# A nanobody against an archaeal RelE/StbE toxin

The target was an archaeal mRNA interferase of the RelE/StbE family, the toxin of a type II toxin-antitoxin system.

Target sequence: MTWTVKRTDTFLESLRSIRKNKEALTELDKKLKRLREDPLHLGGWLSGELHGKKSTRISSKYRLIFTPDETEKVVYLNWIDHRKTAYD

Starting nanobody (VHH, 119 residues): QLQLVESGGGLVQAGGSLRLSCTASGRSPFYGWFRQGPGKEREFVALIFLDGGSTYYADSVKGRFTISRDNAKNTLYLQMNSLKSEDTAVYYCAASSNFSSSAEKYDYWGKGTRVTVSS

The predicted pose of the binder on its target:
């Protein structure tokens, strides 16, 4: 069973921040294949303000935030979250 | 380099309304409003996603303030209703690559616009 992956403008803009990060881009490609196959078992569910969204790592500093819609069999790519420093 | 320019600040009576604007020279995944009152640290007010679909507010402004964005004009707004004296502050527009209510996570800042709420 294959899920449809959809992108948001927020995701596309956030992707520009890692466009020169080959490690993150390579891992993102791998995760997109997993999202098409089984997004419900990839990563973990978020809580609080992000309830209903999941995350999975795409490198040591970046994670992908996504939303699976099981009824429509659609996975929305919400944004790529990343840190600037450990102090944050 | 992303530049942000706020406008719309001024003097307003308690209970009144004011709308702030912020024009951005480029795009960012997240935009926010922060404020700094007299003798206080800069605090989070609201944030919005680039696509305009999701908004988040500080508890102190929920139900009174509305953040919005005009995609065509690349302009961010803060509609402030039911203003109180404690809303007196310099208001800053900001942009970030991260979903956060922490000022440290915001990379680009405007110069600020002053809002004074008189009793």
């Amino acid at each position: 069973m294959t899920w449809t992956v959809k992108r948001t403008d927020t995701f596309l803009e956030s992707l520009r921040s890692i466009r020169k990060n080959k490690e993150a881009l390579t891992e993102l490609d791998k995760k997109l294949k997993r999202l098409r196959e089984d997004p419900l078992h990839l990563g973990g569910w978020l809580s609080g303000e992000l309830h209903g969204k999941k995350s999975t790592r795409i490198s040591s500093k970046y994670r992908l935030i996504f939303t699976p819609d099981e009824t429509e069999k659609v996975v929305y790519l919400n944004w790529i979250d990343h840190r600037k420093t450990a102090y944050d | 380099q992303l530049q942000l320019v706020e406008s719309g600040g001024g003097l307003v009576q308690a209970g009144g309304s004011l709308r702030l604007s912020c024009t951005a020279s480029g795009r960012s995944p997240f935009y926010g409003w922060f404020r700094q009152g007299p003798g206080k640290e800069r605090e989070f007010v609201a944030l919005i996603f680039l696509d305009g679909g999701s908004t988040y507010y500080a508890d102190s402004v929920k139900g009174r303030f509305t953040i919005s964005r005009d995609n065509a004009k690349n302009t961010l707004y803060l509609q402030m209703n039911s203003l109180k004296s404690e809303d007196t502050a310099v208001y800053y527009c900001a942009a970030s690559s991260n979903f956060s209510s922490s000022a440290e996570k915001y990379d680009y800042w405007g110069k600020g616009t002053r809002v004074t709420v008189s009793s």

The site joined a helical patch of the target (Asp9, Thr10, Glu13, Ser14) to its strand residues Trp79 and His82 and its loop residues Glu49 and Leu50. Numbering is sequential along each chain and follows no antibody scheme. All structures and changes in binding were computed, and none was measured.

In the starting design, the first baseline, the binder's Arg27, Pro29, Leu50 and Asp51 met the helix, while its Phe30 and Phe49 each lay against target Thr10 and Trp79. Binder Tyr56, Asn98 and Phe99 covered the loop and strand residues, and binder Asp107 paired with target Lys84. Every swap was made in the binder.

Mutant 1. Following swaps to isoleucine in place of both Pro29 and Asp51, the binder was predicted to bind far less tightly. Pro29 had rested on target Glu13 and Ser14, and Asp51 had hydrogen-bonded to target Thr10 through backbone and side chain. No reliable pose emerged. Isoleucine offers neither proline's rigidity nor aspartate's polar group, so either loss could have mattered.

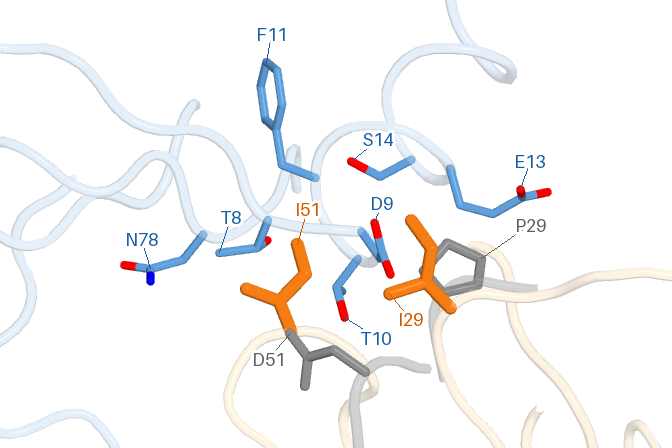
Isoleucines (orange) in place of Pro29 and Asp51 (gray), laid onto the earlier pose, with target residues including Thr10, Glu13 and Ser14 in blue. Only one of the repeated predictions is pictured each time, with dashes for its possible hydrogen bonds; the text counts only contacts that most of the models share.

Mutant 2. After tyrosine was put in place of Leu50, the modelled binder held on about as tightly as the baseline, which was kept. Like leucine, tyrosine lay against target Asp9 and Glu13, though the backbone hydrogen bond to target Thr10 disappeared and binder Arg27 came near the like-charged target Arg16. The preserved packing may explain why a ring was tolerated.

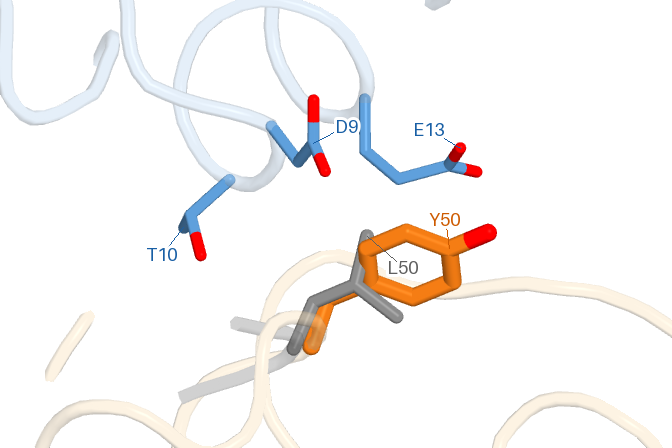
Tyrosine in place of Leu50, beside target Asp9, Thr10 and Glu13.

Mutant 3. Methionine in place of Leu50, with glutamate in place of Asp107, was a large predicted impairment. Leucine had packed against the target helix and aspartate had formed a salt bridge with target Lys84, but the mutant could not be placed with confidence. Both swaps were chemically mild, and the contacts did not explain the size of the drop.

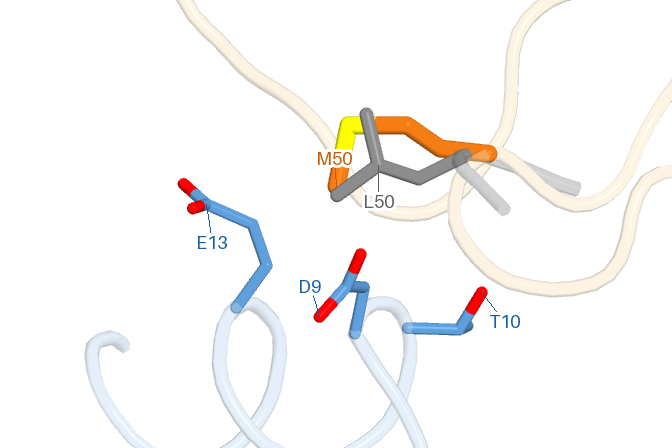
Methionine in place of Leu50, laid onto the earlier pose beside target Asp9, Thr10 and Glu13.

Mutant 4. With tyrosine in place of Phe30 and tryptophan in place of Phe99, the binder was expected to bind far less tightly. Both phenylalanines had touched target Trp79, with Phe30 also reaching target Thr10 and Phe99 the target's Leu50. The mutant's pose was uncertain. This largely nonpolar cluster may have had little room for an added hydroxyl or a larger ring.

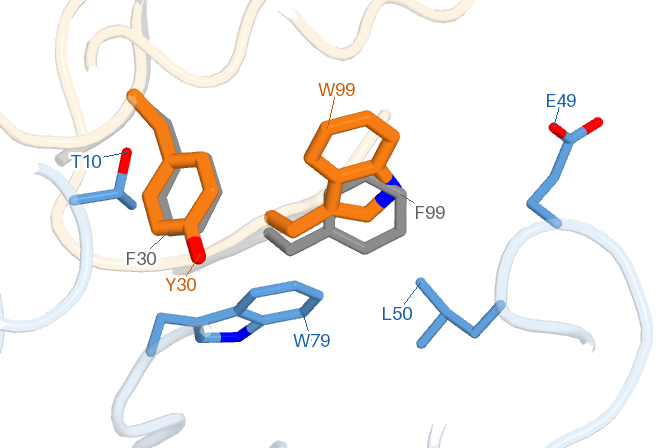
Tyrosine in place of Phe30 and tryptophan in place of Phe99, overlaid on the earlier pose with target Thr10, Leu50 and Trp79.

Mutant 5. After lysine went in place of Ser28 and leucine in place of Phe99, the computed hold was far looser than the baseline's. Ser28 had only grazed target Glu13, whereas Phe99 had sat against target Leu50 and Trp79. No dependable pose remained. Loss of the aromatic ring seemed the likelier cause, although the swaps were not separated.

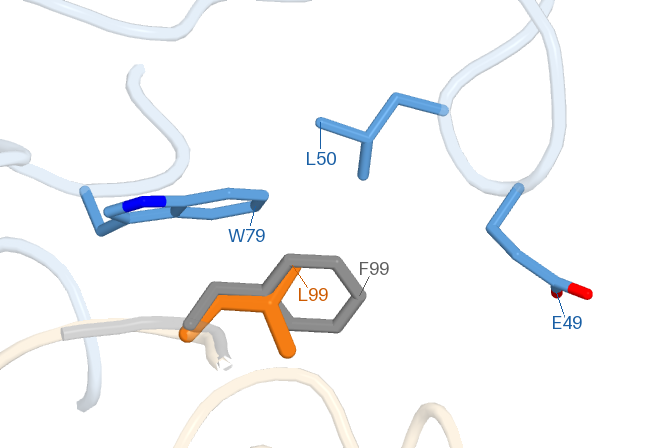
Leucine in place of Phe99, laid onto the earlier pose near target Glu49, Leu50 and Trp79.

Mutant 6. Leucine in place of Arg27, with tyrosine in place of Phe30, was computed to impair binding severely. Leucine could not reproduce arginine's salt bridge to target Glu13, and tyrosine added a hydroxyl to the ring that had met target Thr10 and Trp79. The binding geometry was unresolved, as it had been in mutant 4, which cast suspicion on the shared tyrosine without isolating it.

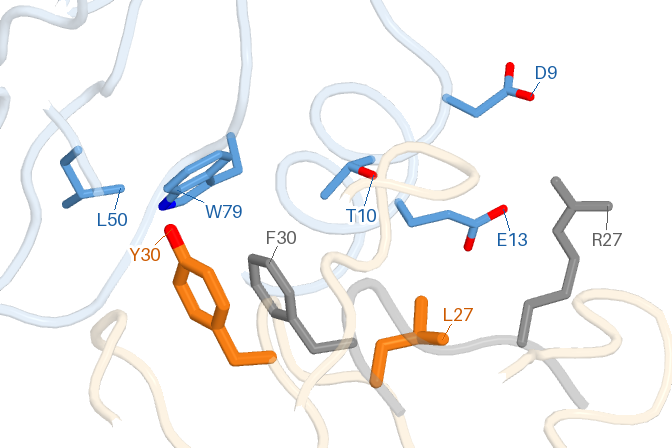
Leucine in place of Arg27 and tyrosine in place of Phe30, with target Thr10, Glu13 and Trp79.

Mutant 7. Following swaps to threonine in place of Ser54 and arginine in place of Asn98, the binder was predicted to bind more tightly. Position 54 had no stable target contact before or after. Arginine kept asparagine's packing on target His82 but lost its hydrogen bond to that residue's backbone, so the contacts did not account for the gain. Both swaps entered the baseline.

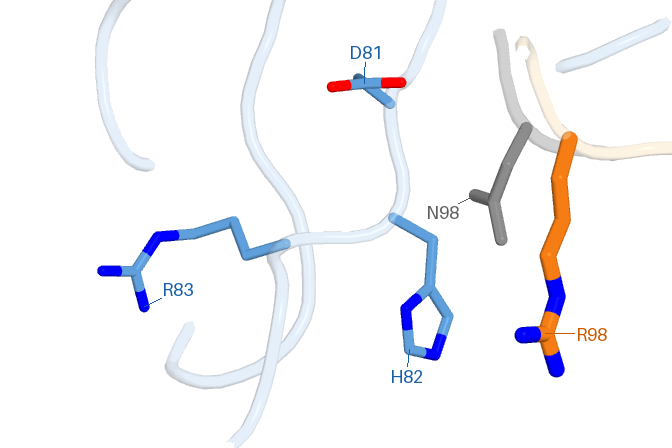
Arginine in place of Asn98, beside target Asp81, His82 and Arg83.

Mutant 8. After phenylalanine was put in place of Pro29 and glycine in place of Leu50, the modelled binder held on far more loosely than the new baseline. The old residues had together covered target Asp9, Glu13 and Ser14, and the mutant found no convincing pose. Added bulk at one position or lost bulk at the other could have spoiled the fit to the helix.

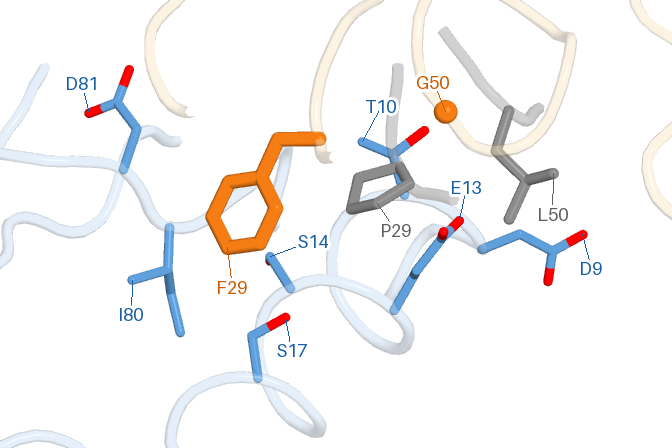
Phenylalanine in place of Pro29 and glycine in place of Leu50, with target Asp9, Thr10, Glu13 and Ser14.

Mutant 9. Glycine in place of Leu50, with asparagine back in place of Arg98, was a large predicted impairment. The swaps removed the side chain lying on target Asp9 and Glu13 and shortened the one on target His82, leaving the pose in doubt. Asparagine had been compatible with the starting interface, which made glycine the stronger suspect.

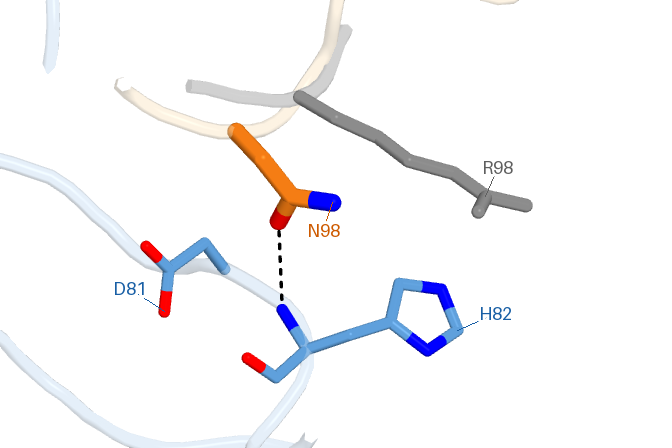
Asparagine in place of Arg98, beside target Asp81 and His82.

Mutant 10. With asparagine in place of Phe49 and tryptophan in place of Leu50, the binder was expected to bind less tightly. Asn49 hydrogen-bonded to target Thr10 but gave up target Trp79, while Trp50 covered target Asp9 and Thr10 and no longer reached Glu13. Binder Phe30 lost target Thr10, and binder Tyr56 lost its hydrogen bond to target Glu49. A new bond from binder Asp51 to the target's Thr10 backbone and packing of binder Thr54 on target Trp79 apparently did not compensate.

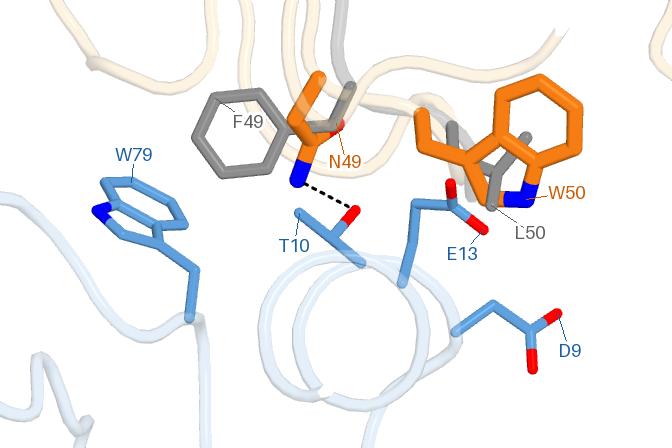
Asparagine in place of Phe49 and tryptophan in place of Leu50, with target Asp9, Thr10, Glu13 and Trp79.

Mutant 11. After glutamine went in place of Phe49 and proline in place of Asp51, the computed hold was far looser than the baseline's. Both old residues had contacted target Thr10, and no trustworthy pose was found. Proline has neither a backbone NH nor a polar side chain, so it plausibly broke the hydrogen bonding there, though glutamine may have contributed.

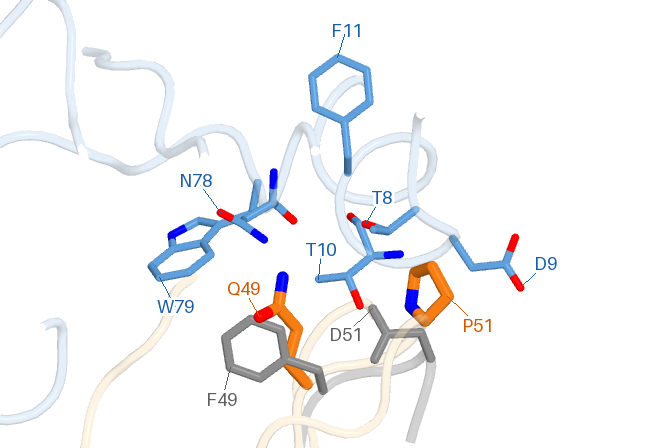
Glutamine in place of Phe49 and proline in place of Asp51, overlaid on the earlier pose with target Thr10 and Trp79.

Mutant 12. Glycine in place of Leu50, on its own, was predicted to weaken binding greatly. Without leucine against target Asp9 and Glu13, the binder had no well-defined placement. This swap alone could therefore have accounted for mutants 8 and 9. Since tyrosine had been tolerated, the position probably needed a substantial side chain to cover the helix or steady its own loop.

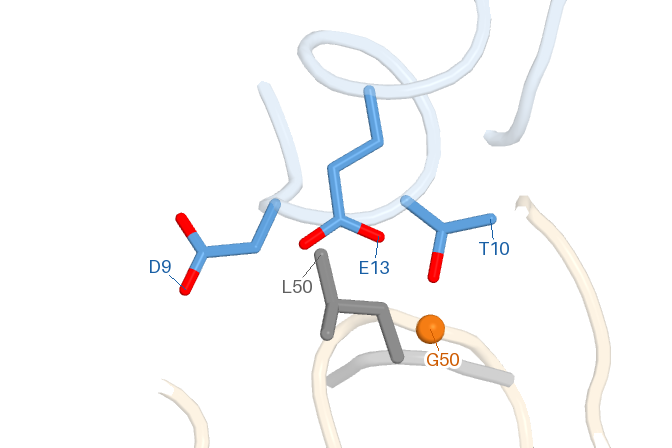
Glycine in place of Leu50, beside target Asp9, Thr10 and Glu13.

Mutant 13. Following swaps to tryptophan in place of Glu104 and glutamate in place of Lys105, the binder was predicted to bind more tightly. Neither old residue had engaged the target consistently. Trp104 now lay against target Lys84 and made a backbone hydrogen bond to it, while Glu105 bonded to that lysine's backbone. The wider interface probably helped, and the pair was carried forward.

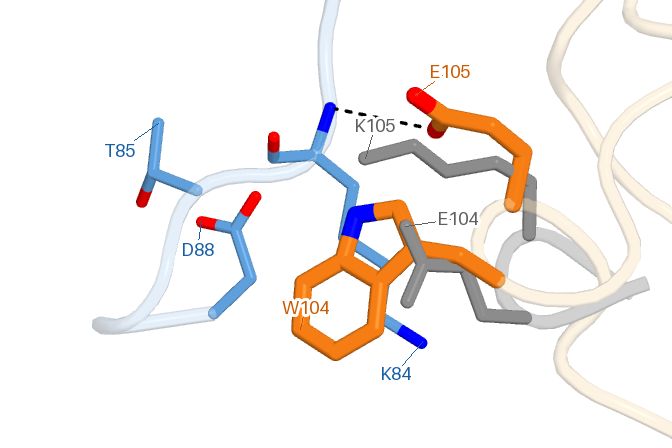
Tryptophan in place of Glu104 and glutamate in place of Lys105, with target Lys84, Thr85 and Asp88.

Mutant 14. After threonine was put in place of Ser28 and tryptophan in place of Arg98, the modelled binder held on far more loosely than the baseline. Ser28 had only brushed target Glu13, but Arg98 by then stretched along target His82, Arg83 and Lys84. The mutant lacked a reliable pose, perhaps because a rigid indole could not follow the path of a flexible arginine.

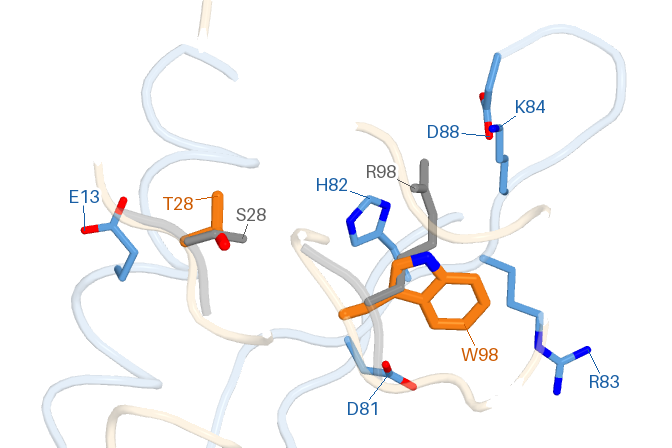
Threonine in place of Ser28 and tryptophan in place of Arg98, laid onto the earlier pose with target Glu13, His82, Arg83 and Lys84.

Mutant 15. Valine in place of Pro29, with tryptophan in place of Leu50, was a large computed impairment. Both old residues had packed against the target helix, and the new pose was uncertain. Trp50 had allowed a defined pose in mutant 10, which pointed tentatively to the loss of proline, although the surrounding sequence differed.

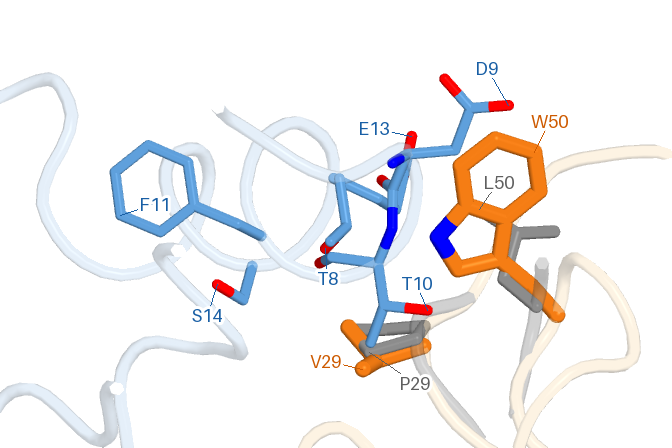
Valine in place of Pro29 and tryptophan in place of Leu50, overlaid on the earlier pose with target Asp9, Thr10, Glu13 and Ser14.

Mutant 16. With serine in place of Phe49, the binder was expected to bind more tightly. Serine still touched target Thr10 but not Trp79. Binder Arg27 gained a salt bridge to target Asp9, and binder Asp51 and Thr54 reached target Thr8 and Lys53, respectively. Hydrogen bonds from binder Tyr56, Ser97 and Trp104 to target Glu49, His82 and Lys84 were lost. The small side chain may have let the binder settle more favorably against the helix, and it joined the baseline.

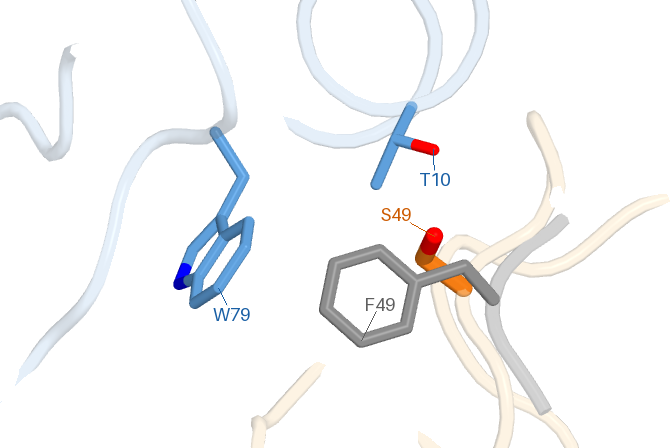
Serine in place of Phe49, beside target Thr10 and Trp79.

Mutant 17. After tyrosine went in place of Arg27 and glycine in place of Asp51, the predicted hold was far looser than the baseline's. Tyrosine merely leaned on target Glu13, where arginine had formed salt bridges with both Asp9 and Glu13. Glycine kept the backbone hydrogen bond to target Thr10 but lost the side-chain bond and the packing on target Thr8. One or both polar side chains evidently mattered.

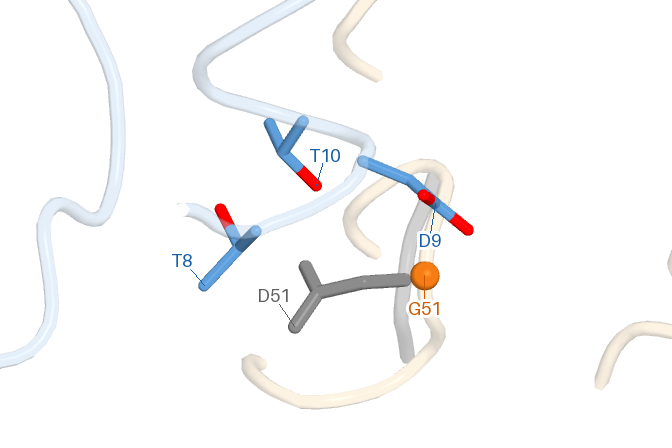
Glycine in place of Asp51, beside target Thr8, Asp9 and Thr10.

Mutant 18. Isoleucine in place of Asp51, with valine in place of Tyr56, was computed to impair binding severely. Isoleucine could not supply aspartate's side-chain hydrogen bond to target Thr10, and valine had less reach than the ring that had rested on target Glu49. No credible pose emerged. Every mutant lacking Asp51 had fared far worse, though each carried a second swap.

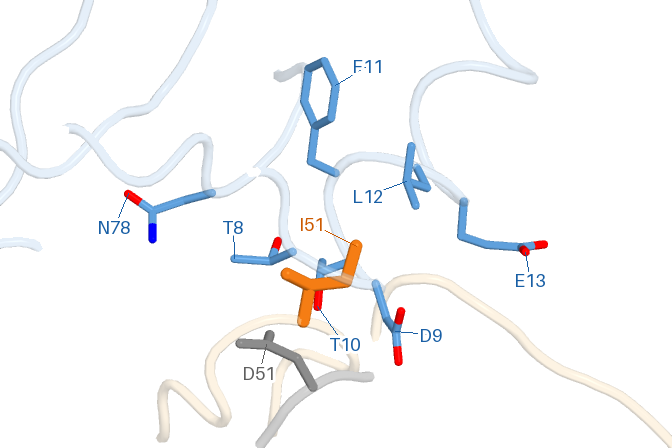
Isoleucine in place of Asp51, laid onto the earlier pose near target Thr8, Asp9 and Thr10.

Mutant 19. Following swaps to tryptophan in place of Tyr56 and lysine in place of Glu105, the binder was predicted to bind more tightly. Tryptophan kept an aromatic face on target Glu49. Glu105 by then only skimmed target Thr85, whereas the restored lysine formed a salt bridge with target Asp88, a contact it had lacked at the start. A positive charge probably suited this acidic residue, but neither swap was isolated. Both were kept.

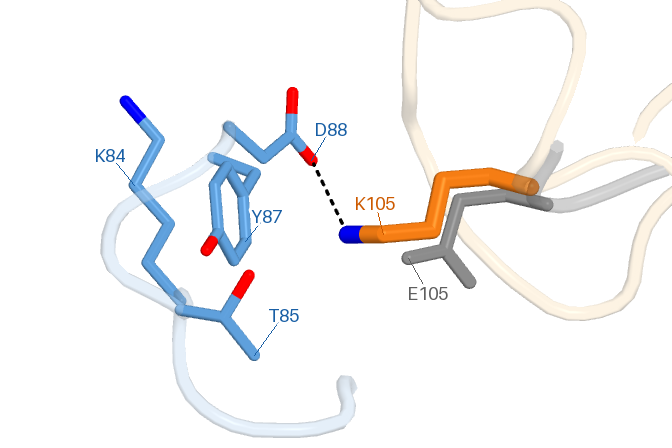
Lysine in place of Glu105, with target Lys84, Thr85, Tyr87 and Asp88.

Mutant 19 was the best design overall and was predicted to bind far better than the start, with a confidently modelled interface. It differed from the start by Ser49, Thr54, Trp56, Arg98 and Trp104.

Final sequence: QLQLVESGGGLVQAGGSLRLSCTASGRSPFYGWFRQGPGKEREFVALISLDGGTTWYADSVKGRFTISRDNAKNTLYLQMNSLKSEDTAVYYCAASSRFSSSAWKYDYWGKGTRVTVSS

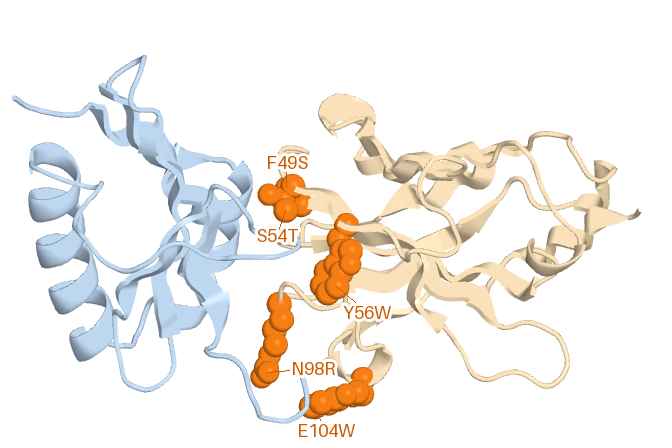
The whole final complex, with the target pale blue, the binder pale orange and the side chains that differ from the start as orange spheres.

At the target helix, the predictions favored a mix of charge pairing, hydrogen bonding and close packing. Binder Arg27 paired with target Asp9 and Glu13, binder Asp51 hydrogen-bonded to target Thr10, and binder Pro29 and Leu50 covered the helix surface. Single swaps gave the firmest guidance: binder position 50 accepted leucine or tyrosine but not glycine, and position 49 did better with a small serine than with phenylalanine.

Across the rest of the site, the favored design set phenylalanines at 30 and 99 and threonine at 54 against target Trp79, an aromatic ring at 56 against target Glu49, and arginine at 98 along target His82. At the target's C-terminal end, binder Trp104 lay on Tyr87, while binder Ser100 and Lys105 gave target Asp88 a hydrogen bond and a counter-charge.

The predictions argued most directly against glycine at binder position 50. They also disfavored replacing the binder's Arg27, Pro29, Phe30, Asp51 or Phe99, or putting tryptophan at 98, and even the mild combination of Met50 and Glu107 fared badly. Those warnings came from paired swaps and were less certain for any one position. The predicted gains all came with the binder's Arg27, Pro29, Phe30, Leu50, Asp51 and Phe99 left intact and the residues around them adjusted.